Client: The target is scavenger receptor cysteine-rich type 1 M130 from Paramuricea clavata, possibly just one domain: MKTIYDNERAQDSRRSPRVGQSRFAILGDSMLKQINARRIQQGMKHKIVVKTFPGAGIKEMNHYVKPTLLTAPNKLILHVGTNDLQRMTPDELLTHVQKLGESITRENGNIELVLSEIITRNDDKTLADKVNEYNKGLAQLCIERNWCLIRHNNIDVNHLNNYGLHLNKQGTSVLAKNIKQFLNRN

The starting design is a nanobody: QVQLVESGGGPVEAGGSLRLSCAASGRTFDILAFAWFRQAPGKEREFLSVLGWSGKLLSIADSVKGRFTMSRDPAKITVYLQMNGLKPEDTAVYYCAAMRELLTIRRLSESSFDDWGQGTQVTVSS

Numbering runs sequentially along each chain, without an antibody scheme. How does the binder sit?

Consultant: Its CDR3 pairs backbones with target Leu149 and Arg151, through Ile105 and Leu103. Binder Leu58, Met99 and Leu108 gather around Ile143 on a target helix, where CDR2's Ser54 hydrogen-bonds to Gln140 and Lys56 forms a salt bridge with Glu144. All structures and binding outcomes here are computed, with no experiment behind them.

Client: The first step is R107D in CDR3, where arginine forms a salt bridge with target Glu112. Is the variant predicted to bind tighter or looser?

Consultant: Tighter, so it becomes the running best. Aspartate makes no steady contact, while binder Ser54 gains a backbone hydrogen bond to target Gln140. The bridge seems dispensable.

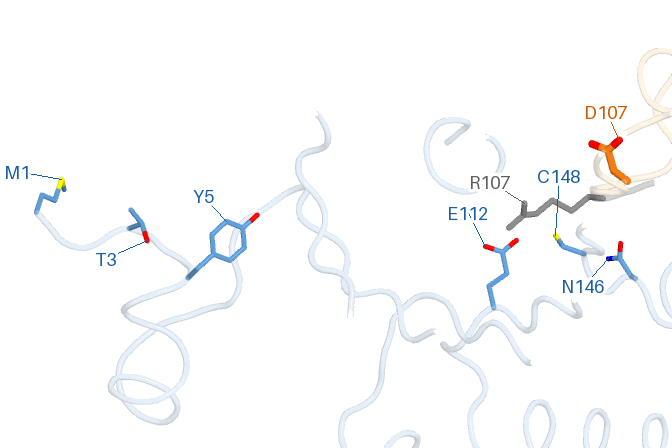
R107D near target Glu112, Asn146 and Cys148, with the old side chain gray, the new one orange and target residues blue. Here and below, any dashes link polar atoms that lie close in one sampled model; only those that persist from model to model count as bonds in the text.

Client: Leu103 pairs with target Arg151 and rests against Asn154. What is the expected outcome of L103F?

Consultant: Probably unchanged binding, so leucine stays. The pose shifts, with phenylalanine meeting target Phe182, Arg185 and Asn186, and binder Leu102 pairing with target Leu149. Gains and losses apparently cancel.

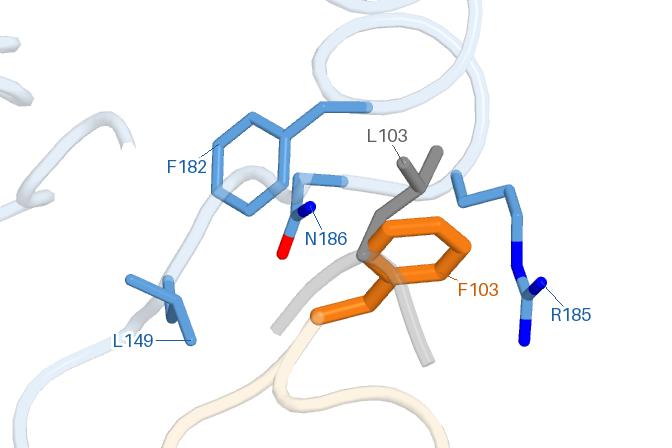
L103F with target Leu149, Phe182, Arg185 and Asn186.

Client: Leu102 only grazes target Arg151 and Asn153. Does L102D tend to improve or spoil predicted binding?

Consultant: It tends to spoil it badly, and the model finds no reliable placement. A short, charged side chain may be costly beside the paired backbones.

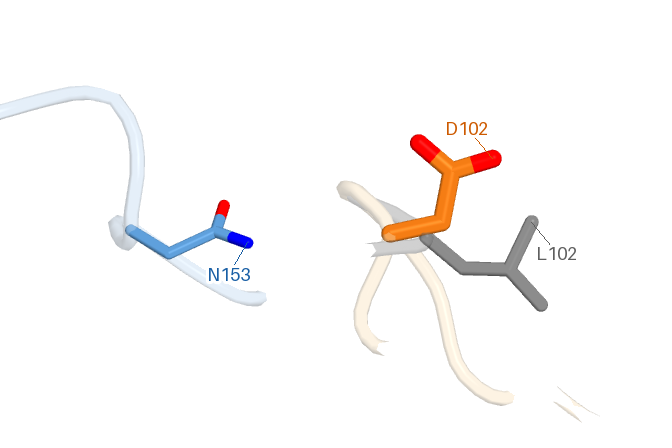
L102D with target Asn153.

Client: In CDR2, Trp53 makes a backbone hydrogen bond to target Gln140. Is W53Y modelled as tighter or looser?

Consultant: Tighter, and it joins R107D in the running best. Tyrosine keeps that bond and lies against target Lys136 and Gln140. Its smaller ring probably fits the helix surface better.

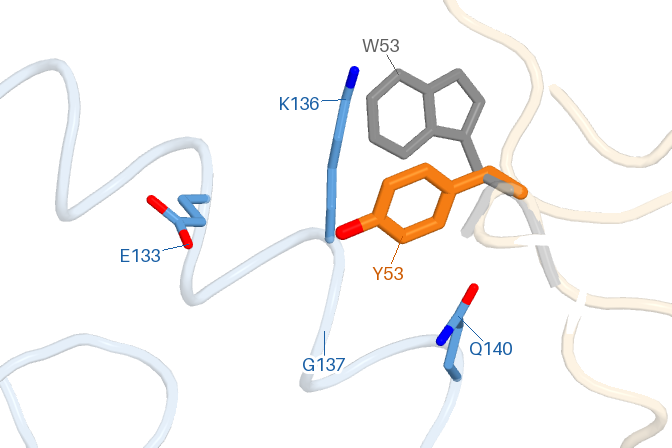
W53Y with target Glu133, Lys136, Gly137 and Gln140.

Client: Ser54 holds target Gln140 through both backbone and side chain. What do you expect from S54N?

Consultant: Probably diminished binding. Asparagine loses both hydrogen bonds and just brushes Gln140, suggesting that the geometry suits serine's short reach.

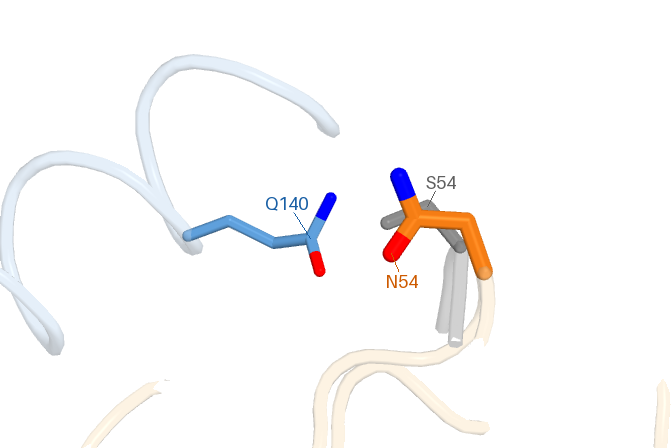
S54N with target Gln140.

Client: Glu101 in CDR3 lightly touches target Arg151 and Asn153. Does E101N help or hurt in the prediction?

Consultant: It hurts greatly. Asparagine has no steady contact, and the backbone pairing with target Leu149 and Arg151 disappears. Glutamate may support the loop's shape, or favor the positive charge of Arg151.

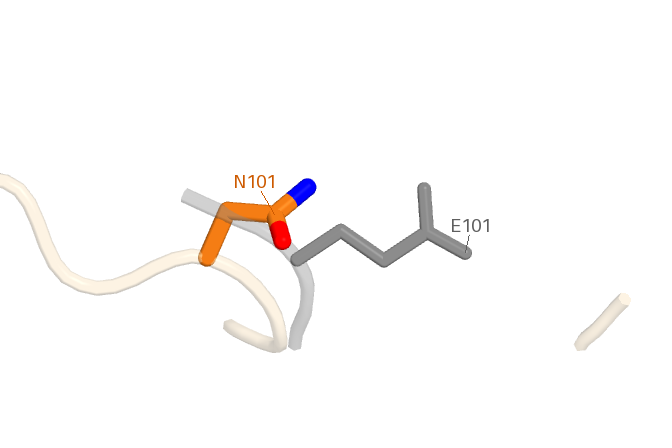
The E101N mutation in close-up.

Client: Leu102 now makes a backbone hydrogen bond to target Arg151. Is L102A predicted tighter or looser than the running best?

Consultant: Neither, so it is not adopted. Alanine keeps the bond, which suggests leucine's bulk contributes little.

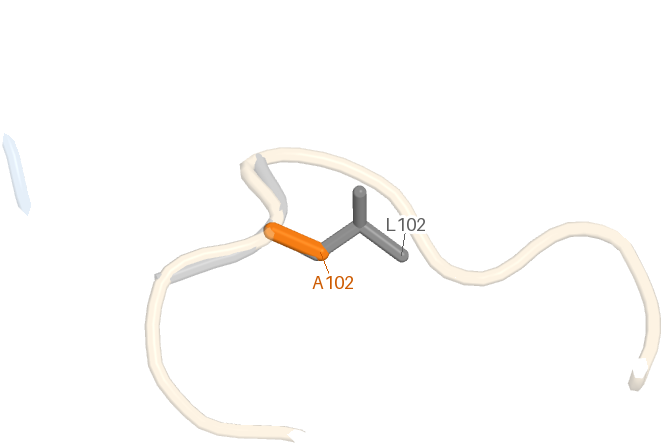
The L102A mutation in close-up.

Client: Gly52 in CDR2 makes only glancing contact with target Gln140. What is expected of G52S?

Consultant: Probably much weaker binding. Serine grazes target Gln140 and Glu144, the pose shifts, and binder Ser54 loses a hydrogen bond to Gln140. There may be no room for a side chain.

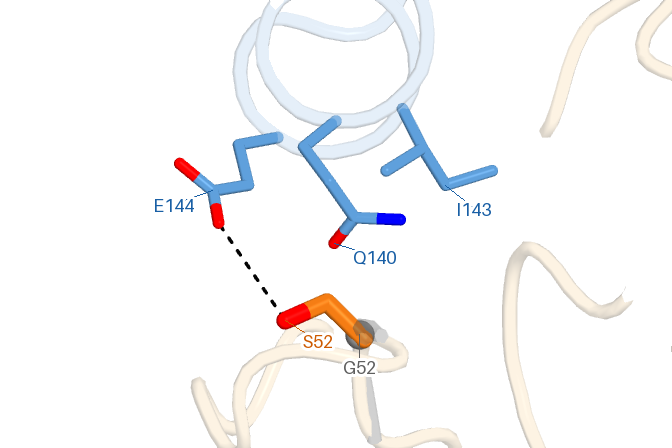
G52S with target Gln140, Ile143 and Glu144.

Client: Tyr53 lies against target Lys136 and Gln140, bonding to the latter through its backbone. Does Y53T improve or spoil modelled binding?

Consultant: It tends to spoil it. Threonine hardly reaches Gln140, the binder shifts, and Leu103 loses its pairing with target Arg151. A ring probably helps seat CDR2 on the helix.

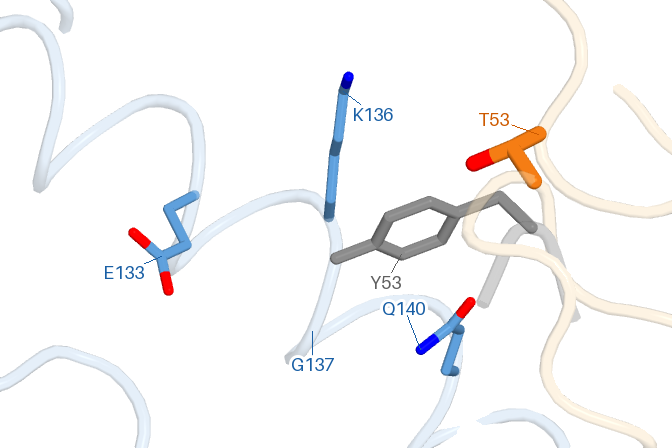
Y53T with target Glu133, Lys136, Gly137 and Gln140.

Client: Back to Glu101, at the fringe of target Arg151 and Asn153. Is E101T predicted tighter or looser?

Consultant: Far looser. Threonine finds no steady partner, and the shifted pose loses binder Tyr53's packing and Leu103's backbone pairing. Both shorter, neutral replacements suggest that glutamate's length or charge matters.

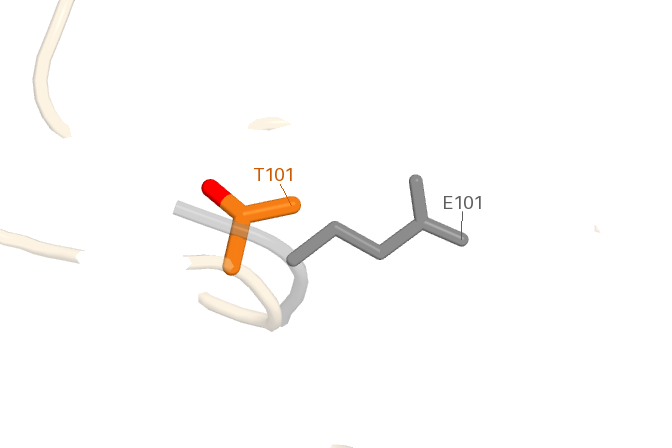
The E101T mutation in close-up.

Client: Ile31 in CDR1 has no steady target contact. What is the expected outcome of I31V?

Consultant: Probably unchanged binding, and isoleucine stays. Valine merely skims target Lys136, so this position seems peripheral.

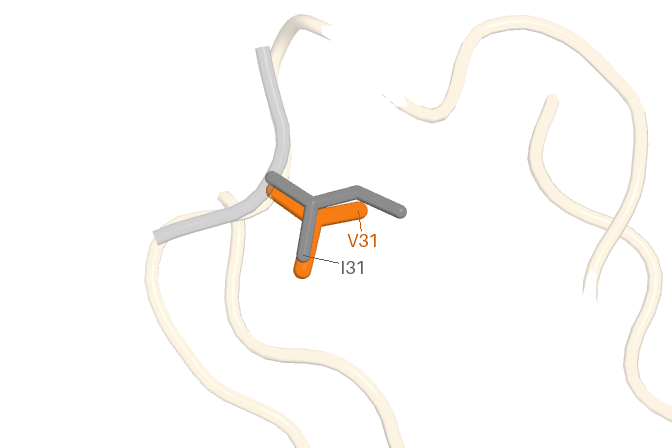
The I31V mutation in close-up.

Client: Leu103 still pairs with target Arg151 and rests on Asn154. Does L103I help or hurt predicted binding?

Consultant: It tends to hurt. Isoleucine keeps both contacts and adds target Asn178, so the contacts don't explain the decline.

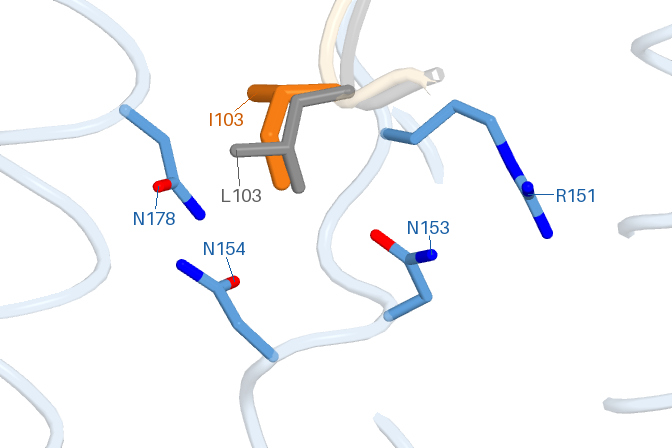
L103I with target Arg151, Asn153, Asn154 and Asn178.

Client: Is G52A, at the glycine just brushing target Gln140, modelled as tighter or looser?

Consultant: Far looser, with no dependable pose. Even a methyl group seems too much, whether through crowding or lost backbone freedom.

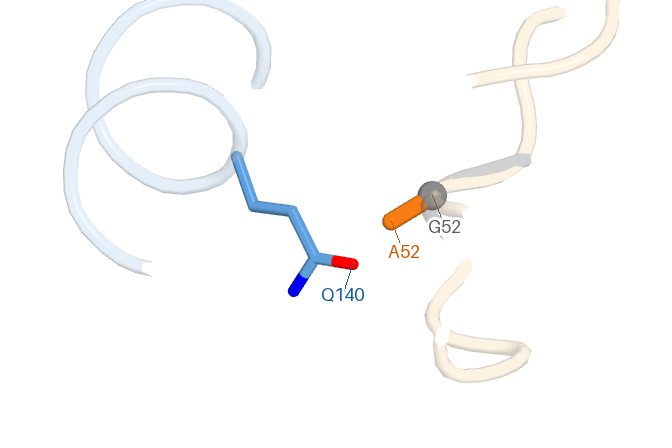
G52A with target Gln140.

Client: What do you expect from G52P, at that same glycine beside target Gln140?

Consultant: Probably greatly diminished binding. Proline presses against Gln140, but the binder sits in a different pose. Like serine and alanine, it points to a need for glycine's smallness or flexibility.

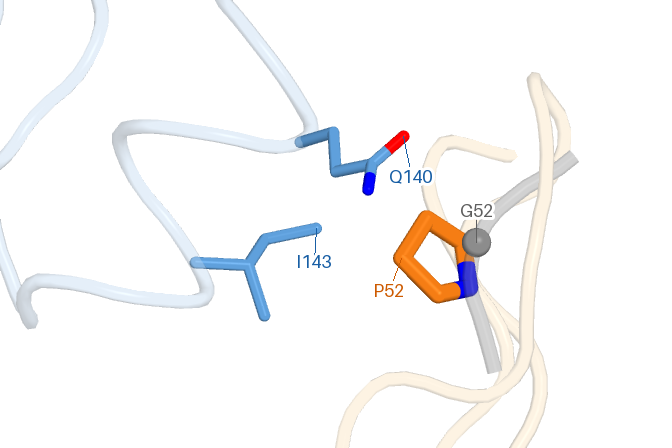
G52P with target Gln140 and Ile143.

Client: Arg106 in CDR3 lies against target Cys148, Phe182 and Arg185 and hydrogen-bonds to Phe182's backbone, with like charges nearby on target Lys75 and Arg185. Does R106N improve or spoil predicted binding?

Consultant: It tends to spoil it severely. Asparagine only grazes target Asn146, and the shifted pose loses binder Leu103's pairing with target Arg151. Arginine's reach and packing probably outweigh any repulsion.

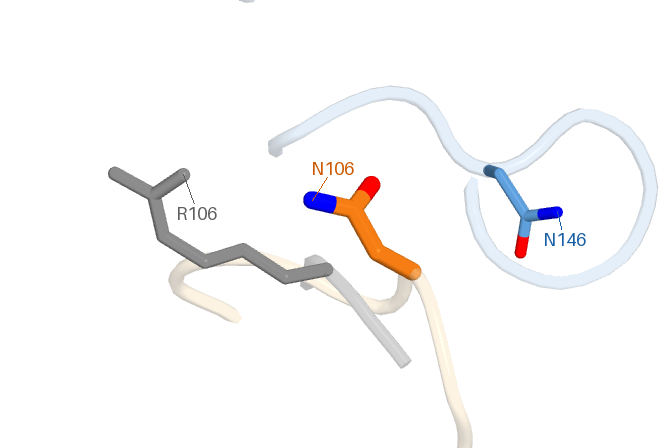
R106N with target Asn146.

Client: Leu102 retains its backbone bond to target Arg151. Is L102Q predicted tighter or looser?

Consultant: Tighter, and it enters the running best. The same bond remains, so contacts don't explain the gain. A neutral polar side chain may suit this exposed spot better than leucine, without aspartate's charge.

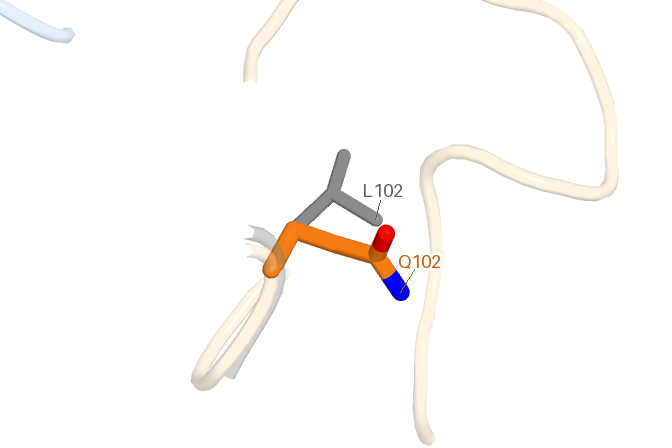
The L102Q mutation in close-up.

Client: Ser109 in CDR3 has no steady target contact. What is expected of S109T?

Consultant: Probably diminished binding. Threonine makes no steady contact either, and binder Val50 loses its packing on target Ile143. The extra methyl may disturb the loop indirectly.

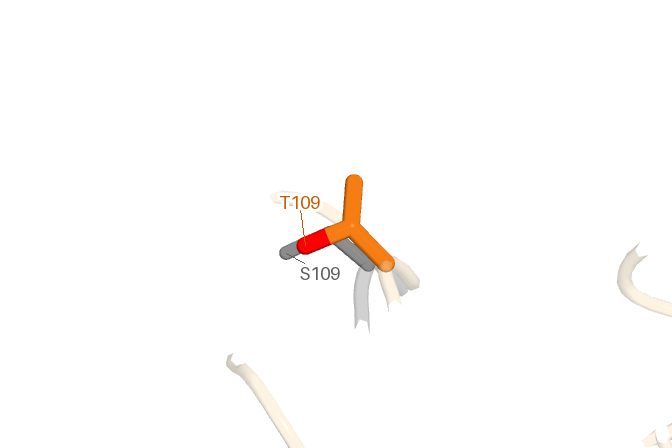
The S109T mutation in close-up.

Client: Which design is best overall?

Consultant: The one carrying R107D, W53Y and L102Q, predicted to bind far better than the start, with a confidently modelled interface: QVQLVESGGGPVEAGGSLRLSCAASGRTFDILAFAWFRQAPGKEREFLSVLGYSGKLLSIADSVKGRFTMSRDPAKITVYLQMNGLKPEDTAVYYCAAMREQLTIRDLSESSFDDWGQGTQVTVSS

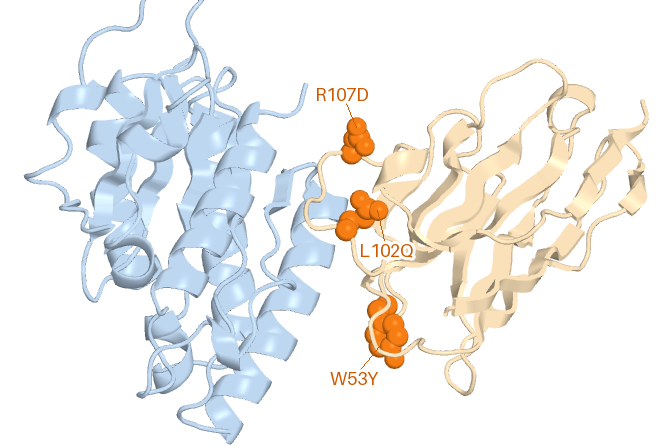
The final complex, with the target pale blue, the binder pale orange and the side chains that differ from the start as orange spheres.

Client: What does this target want from a binder?

Consultant: The predictions favor a CDR3 whose Leu103 and Ile105 pair backbones with target Arg151 and Leu149, with hydrophobic binder residues Val50, Leu58, Met99 and Ile105 covering target Ile143. Along that helix, they favor glycine at binder position 52, tyrosine at 53 and serine at 54 around target Gln140, while binder Lys56 bridges to target Glu144.

In CDR3, they favor glutamate at 101, neutral glutamine at 102, a long arginine at 106 reaching target Phe182, and aspartate over arginine at 107. They disfavor adding a side chain at 52, shortening 101 or 106, aspartate at 102, isoleucine at 103, asparagine at 54, and threonine at 53 or 109.